A helical minibinder against translation initiation factor IF-3

The starting design was a 75-residue minibinder that laid its first and third helices against translation initiation factor IF-3 from Candidatus Dojkabacteria. All structures and binding outcomes described here were computed, and none was measured.

Target sequence: MMVVSEEGQLGVLDKETALAKAREAGLDLVLINPQADPPVAKIVSWSKFKYEQTKKRKSQKANKSEVKEMWFKPFIEDGDLQHKLEQIKEFLKKGNKVKVTVRAKGRSPRDKMQEVMNKVIEQLAEVGEPEGLNKFEGRNIATYIKPKH

Starting binder: PETRRERINRENLEFLKRNARAFERKLSGRERREFRAAIRRAEEGGDYEELNRKFDIYIEMAEEEAFELNERLRQ

Co-folded model of the target and the binder:
């Protein structure tokens, strides 16, 4: 069987050897794909395996089903802009749609708000694309960016 | 004699080739092309970096499926 562990891959081992290694580590031998050729097993604590899979499933479901929202000021400093863009790129790579909002503060000029939005869309072009035109939401301007495929 | 890394690389290549049909059914068209390219790099140039990444993805997907099946049986 193909055997993996948290410390690394053990390779192809027979069942007896895999069980012995699990016992030596004080762990379980968990069969994760009995239909594979050879079958795949993991040496891991069953309780830890369940905990980590539950945590991963919740994180993946939240990311994929949830639209992430990112706010920008019309006069955002370049350092803050790049930091937020990196965060958006990570969300898009995980499959999340991102709502980008440029938030009005006082009487911010519409042209300046559109300039920030356009700069954001341009710098995300490799990983995402806007779903439509920019939309006003009250005094804010917003658009949705979907992952690119 | 074959090193541990060389053995793991060889076993991963053989494993992914033997299970390619089942794995590719779970992949997008782009992912399938990347997977096939990873196989070619390992076979033709001895570059296992991408192949081993595809193996890790295979294992991660198998873990998720096994956990989901187990949760259904416990309910």
């Amino acid at each position: 069987m193909m055997v993996v562990s948290e410390e690394g891959q053990l390779g192809v081992l027979d069942k007896e050897t895999a069980l012995a290694k699990a016992r030596e580590a004080g762990l379980d031998l968990v069969l994760i794909n009995p239909q594979a050729d050879p079958p795949v097993a993991k040496i891991v604590s069953w309780s830890k395996f369940k905990y980590e899979q539950t945590k991963k499933r919740k994180s993946q479901k939240a990311n994929k089903s949830e639209v992430k929202e990112m706010w920008f000021k019309p006069f955002i400093e370049d350092g803050d802009l790049q930091h937020k863009l990196e965060q958006i790129k990570e969300f898009l790579k995980k499959g999340n749609k991102v709502k980008v909002t440029v938030r009005a503060k006082g009487r911010s000029p519409r042209d300046k708000m559109q300039e920030v939005m356009n700069k954001v869309i341009e710098q995300l072009a490799e990983v995402g694309e806007p779903e439509g035109l920019n939309k006003f939401e009250g005094r804010n301007i917003a658009t949705y960016i979907k992952p690119k495929h | 004699p074959e090193t541990r890394r060389e053995r793991i690389n060889r076993e991963n290549l053989e494993f992914l080739k033997r299970n390619a049909r089942a794995f590719e059914r779970k992949l997008s068209g782009r992912e399938r092309r990347e997977f096939r390219a990873a196989i070619r790099r390992a076979e033709e140039g001895g570059d296992y970096e991408e192949l081993n990444r595809k193996f890790d993805i295979y294992i991660e997907m198998a873990e998720e499926e096994a956990f989901e099946l187990n949760e259904r049986l416990r309910q």

The first helix followed the target's strand from Gln9 to Val12 and set binder Phe15 against the loop from Ala36 to Pro38. The third helix crossed target Val4 and Ile32, paired its Glu63 with target Lys42, and rested its Phe67 on a target helix. Each candidate was made from, and compared with, the best design so far, called the template. All substitutions were in the binder.

The first candidate combined Arg4Ile, Phe15Trp and Tyr58Leu. Arg4 had hydrogen-bonded to the target's Gln9 backbone and Tyr58 to target Asn33, while Phe15 had lain against target Met2, Ala36, Asp37, Pro38 and Val40. Predicted binding was reduced. Trp15 kept most of that patch and bonded to the Pro38 backbone, but Ile4 and Leu58 found no lasting partners, so the lost hydrogen bonds may have outweighed any gain.

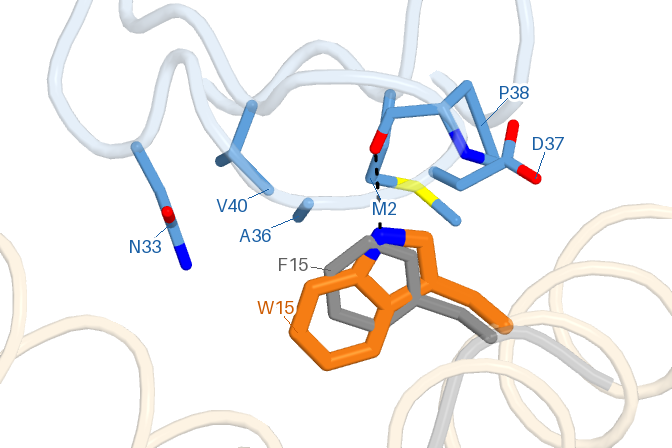
Phe15Trp, with the old side chain gray, the new one orange, and target residues including Met2, Pro38 and Val40 blue. The close-ups each come from a single predicted structure, whose polar contacts are dashed; the text follows the consensus of the predictions, so the two can differ.

Leu69Arg replaced a third-helix residue that had no stable contact with the target. The candidate was predicted to bind better and became the template. Arg69 hydrogen-bonded to the backbone of target Ile32, suggesting that its length and polar tip satisfied a group that leucine could not.

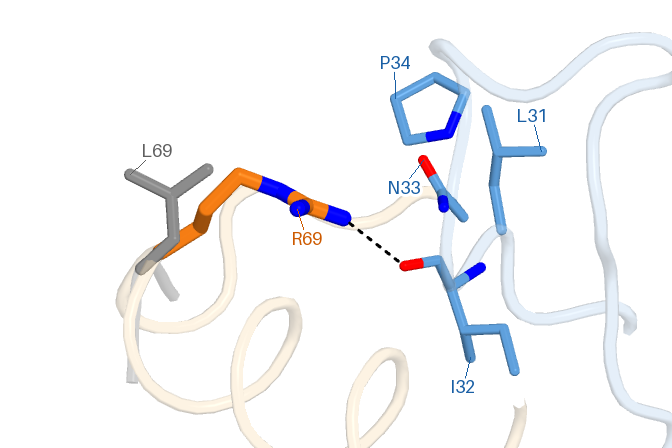
Leu69Arg beside target Leu31, Ile32, Asn33 and Pro34.

Next, Arg69Val exchanged that Ile32-bonded arginine, and Leu73Phe altered a position with no regular partner. This pair scored below the template. Phe73 settled among target Lys15, Leu19, Leu29 and Leu31, with a backbone hydrogen bond to Leu29, while Val69 was left unengaged. The new packing apparently did not repay the loss of the arginine's bond.

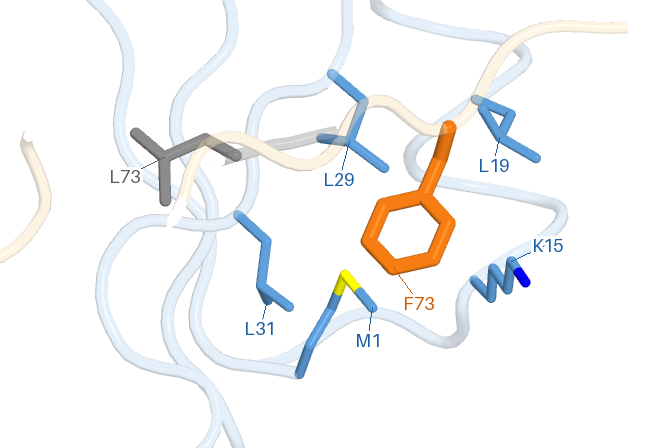
Leu73Phe near target Lys15, Leu19, Leu29 and Leu31, with the old binder overlaid on the new pose.

Arg4Thr came with Glu64Met. Arg4 had bonded to the target's Gln9 backbone, whereas Glu64 had only grazed target Gln53, Lys56, Arg57 and Gln60. Predicted binding was essentially unchanged, and the template stayed. Thr4 lost the bond and Met64 leaned on target Arg57; either both effects were small or they cancelled.

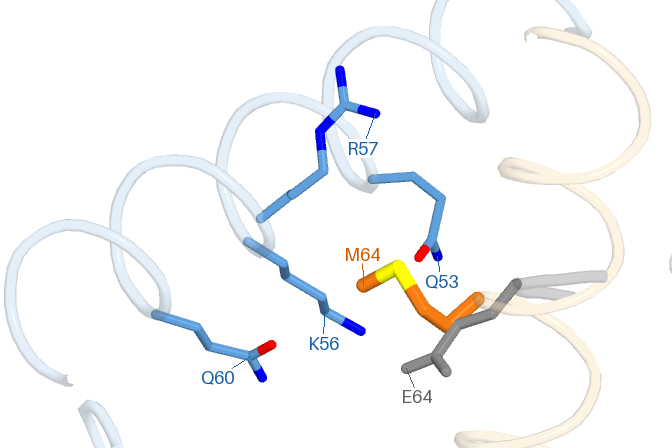
Glu64Met beside target Gln53, Lys56, Arg57 and Gln60.

Gly29Pro fell in the second helix, where glycine had made no sustained target contact. The candidate scored level with the template and was not kept. Proline also stayed clear of the target, and its rigid ring seemed to be tolerated there.

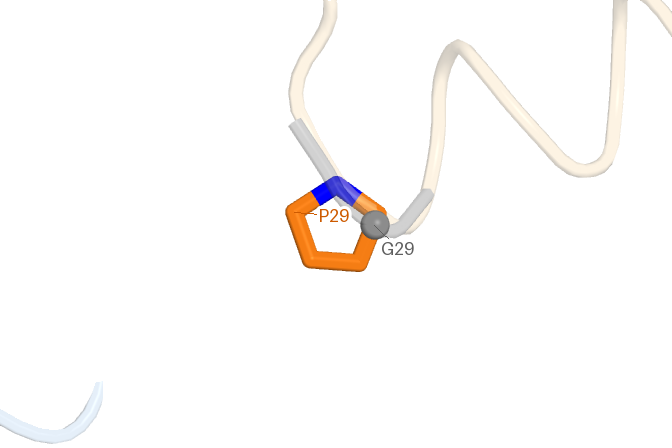
Gly29Pro, with no target residue near enough to be drawn.

Asn19Tyr and Ile59Met involved both contacting helices. Asn19 had touched target Ala36 and bonded to the neighboring Asp37 backbone, and Ile59 had rested on target Val4 and Ile32. Predicted affinity decreased sharply. Met59 kept its partners and added target Val40, but Tyr19 had no hold on the loop. Losing a short hydrogen-bonding amide was a plausible cause, though the more flexible methionine may have contributed.

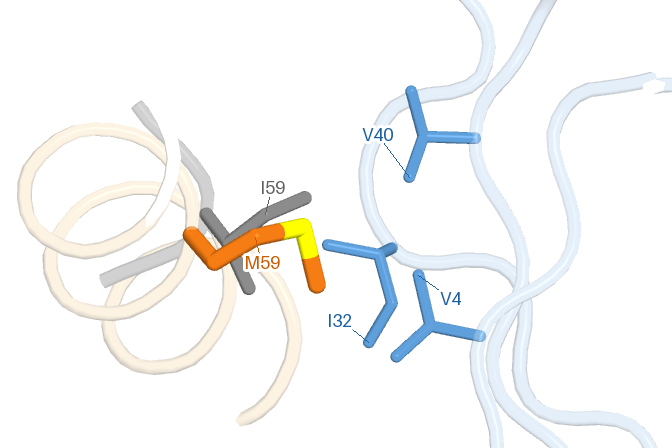
Ile59Met near target Val4, Ile32 and Val40, with the old binder overlaid on the new pose.

Asn19Thr changed the same loop-binding residue, alongside Phe55Met, where the ring had covered target Met2, Val4 and Gln9. Together they were expected to hurt binding. Thr19 lost the loop contacts, as tyrosine had, and Met55 retained only Met2. Both positions probably fitted less well, although their shares could not be separated.

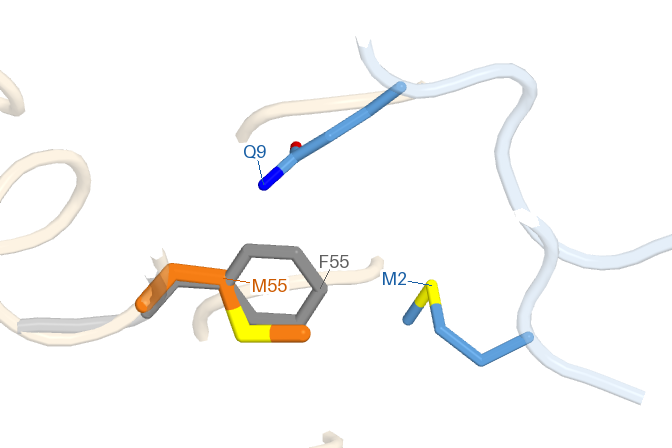
Phe55Met near target Met2 and Gln9, with the old binder overlaid on the new pose.

Asn70His and Leu73Ala lay near the end of the third helix, where neither old residue consistently touched the target in this template. Predicted affinity increased, and both were carried forward. His70 lay against target Trp46, while Ala73 remained free. Contact between the imidazole and indole rings offered a likely explanation, but trimming the leucine may also have mattered.

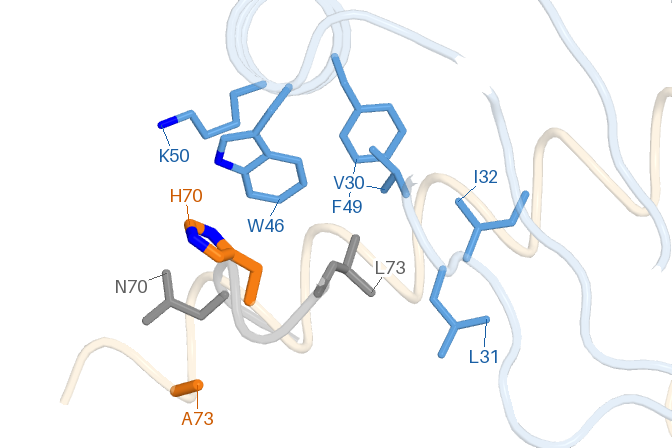
Asn70His and Leu73Ala near target Ile32, Trp46, Phe49 and Lys50.

Ile59Phe and Glu63Leu altered the middle of that helix. Ile59 had contacted target Val4 and Ile32, and Glu63 had lain along target Ile32 and Phe49 while forming its salt bridge to Lys42. The candidate was predicted to bind worse. Phe59 reached target Val4, Val40 and Lys42 but left Ile32, and Leu63 kept the packing without the charge. Depriving the lysine of its partner was a likely cost.

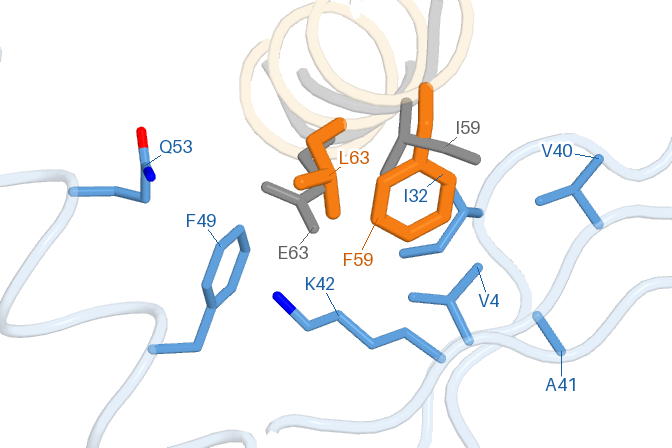
Ile59Phe and Glu63Leu among target Val4, Ile32, Val40, Lys42 and Phe49.

Phe67Ser was paired with His70Trp. Phe67 had spread across target Lys50, Gln53, Thr54 and Arg57, and His70 had met target Trp46. The result scored below the template. Ser67 touched Gln53 and hydrogen-bonded to Arg57, and Trp70 contacted target Val30, Trp46 and Phe49. These contacts may have been a poor exchange for the phenyl ring's broad cover; binder Glu63 also slipped off target Ile32.

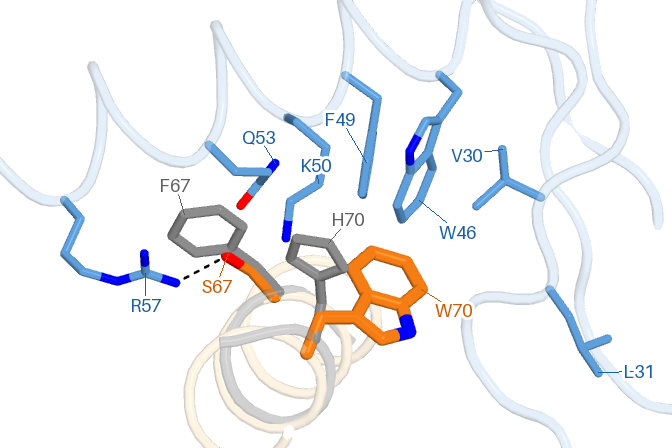
Phe67Ser and His70Trp near target Trp46, Phe49, Gln53 and Arg57, with the old binder overlaid on the new pose.

Another candidate carried Asp56Val, Arg69Gln and His70Asn. Asp56 had lacked a steady partner, Arg69 had bonded to the target's Ile32 backbone, and His70 had adjoined target Trp46. Predicted affinity decreased. Asn70 still touched Trp46, but neither Val56 nor Gln69 engaged the target. Glutamine was perhaps too short for the backbone bond, which valine had also failed to make.

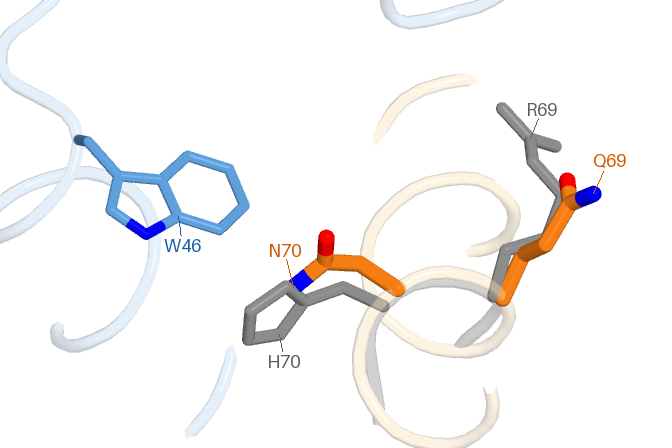
Arg69Gln and His70Asn near target Trp46, with the old binder overlaid on the new pose.

Ile8Gln and Glu64Lys followed. Ile8 had rested on target Gln9, and in this template Glu64 had formed a salt bridge with target Lys56. Predicted binding stayed about the same, so neither was adopted. Gln8 kept the Gln9 contact, while Lys64 merely brushed target Gln53 and Gln60. Tolerance of the charge reversal suggested that this salt bridge contributed little.

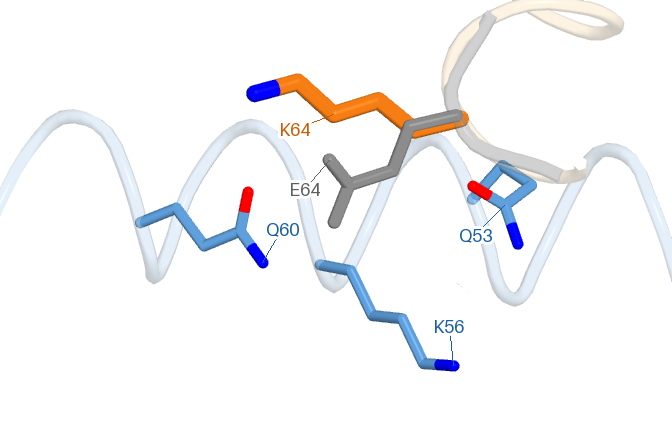
Glu64Lys beside target Gln53, Lys56 and Gln60.

Glu63Phe, made alone, replaced the glutamate that lay on target Ile32 and Phe49 and paired with target Lys42. Predicted binding was greatly reduced. The ring touched the same residues but could form no salt bridge. As with leucine here, nonpolar contact seemed unable to replace the charge pair, and the ring's bulk may have added a penalty.

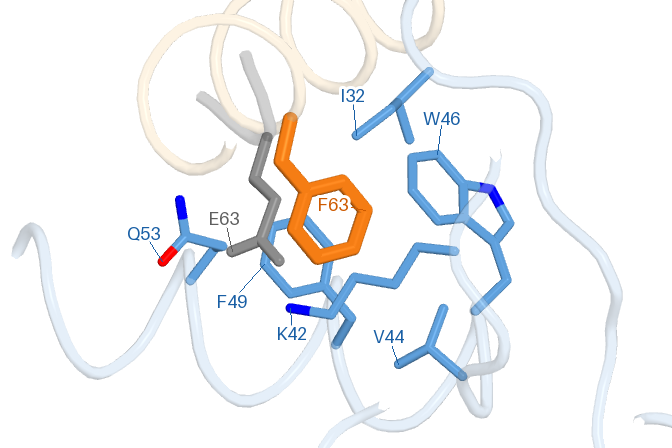
Glu63Phe among target Ile32, Lys42, Trp46 and Phe49.

Glu11Gln, Asn12Ser and Glu71Leu arrived together. Glu11 had touched target Val12 and bonded to its backbone, Asn12 had bonded to target Gln9, and Glu71 had scarcely reached target Arg57. The set was expected to help binding and gave the new template. Gln11 and Ser12 preserved their predecessors' contacts, Leu71 pressed against Arg57, and binder Asn52 gained a hydrogen bond to target Gln9. Leucine may have suited the arginine's aliphatic stem, but no single substitution could be credited.

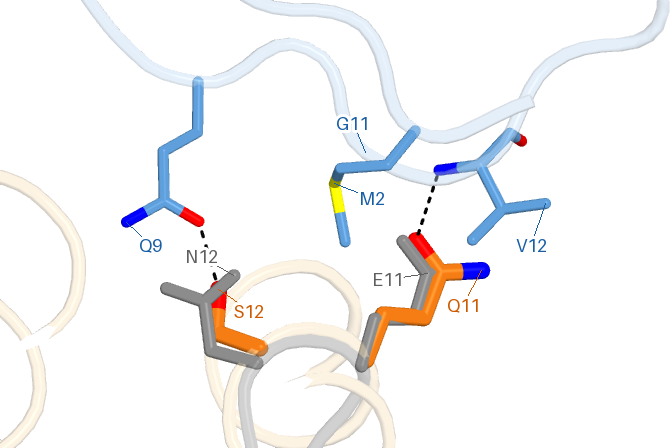
Glu11Gln and Asn12Ser beside target Met2, Gln9, Gly11 and Val12.

Phe15Pro replaced the first-helix ring seated on target Met2, Val40 and the Ala36 to Pro38 loop. This candidate scored far below the template. Pro15 reached only Met2 and Pro38. Reduced packing probably combined with strain in the helix, since proline cannot donate a backbone hydrogen bond.

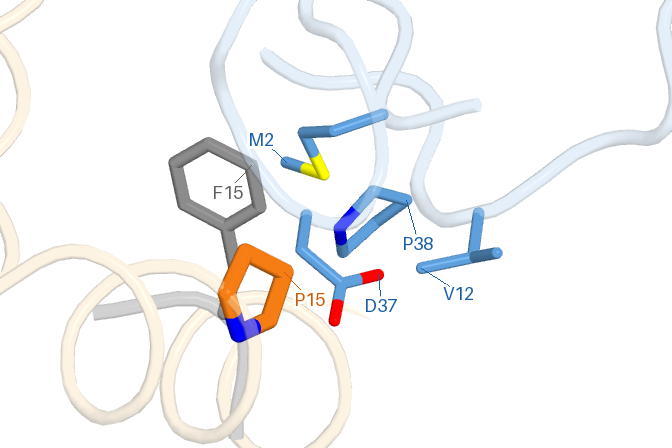
Phe15Pro near target Met2, Val12, Asp37 and Pro38, with the old binder overlaid on the new pose.

Glu68Asp shortened a third-helix side chain that had only skimmed target Arg57. Predicted affinity hardly moved, and the template was retained. Asp68 formed a salt bridge with Arg57, but binder Leu71 lost its contact with that arginine, so one interaction may simply have replaced another.

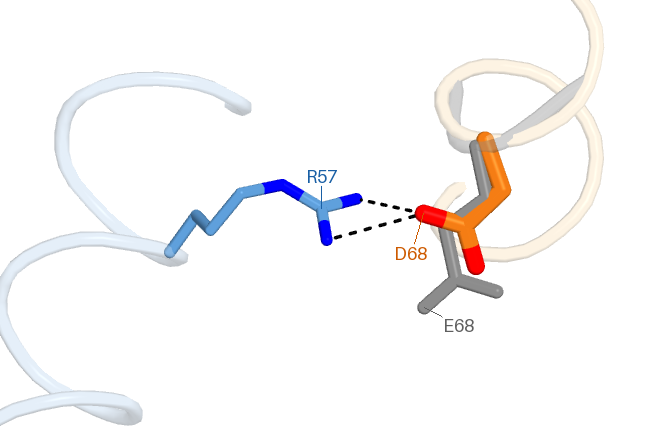
Glu68Asp beside target Arg57.

The best design overall carried Glu11Gln, Asn12Ser, Leu69Arg, Asn70His, Glu71Leu and Leu73Ala. It was predicted to bind far better than the starting design, and its interface was modelled with confidence.

Final binder: PETRRERINRQSLEFLKRNARAFERKLSGRERREFRAAIRRAEEGGDYEELNRKFDIYIEMAEEEAFERHLRARQ

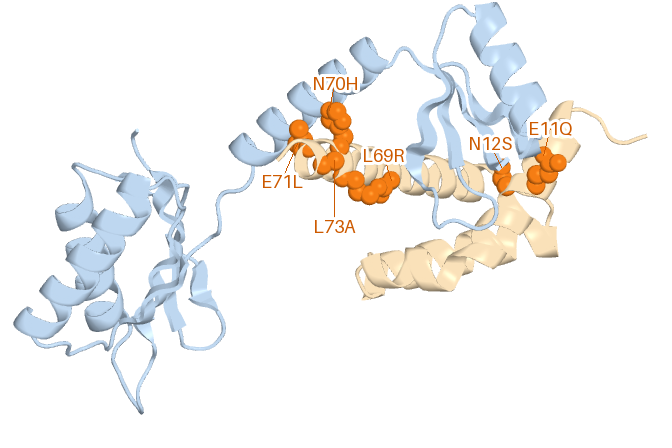
The final complex, with the target pale blue, the binder pale orange, and side chains that differ from the start shown as orange spheres.

The predictions most clearly favored phenylalanine at binder position 15, covering target Met2, Val40 and the adjacent loop, and glutamate at 63, opposite target Lys42. They also favored arginine at 69, long enough to reach the target's Ile32 backbone. Evidence from combined substitutions, and thus less certain, supported a short amide at 19, aromatic rings at 55, 58 and 67, isoleucine at 59, histidine at 70 against target Trp46, neutral polar residues at 11 and 12, and leucine at 71. Binder positions 8, 29, 64 and 68 appeared tolerant of the changes tried. The predictions argued against proline at 15, nonpolar residues at 63, and giving up hydrogen bonds to the target's Ile32 and Asp37 backbones in exchange for extra hydrophobic contact.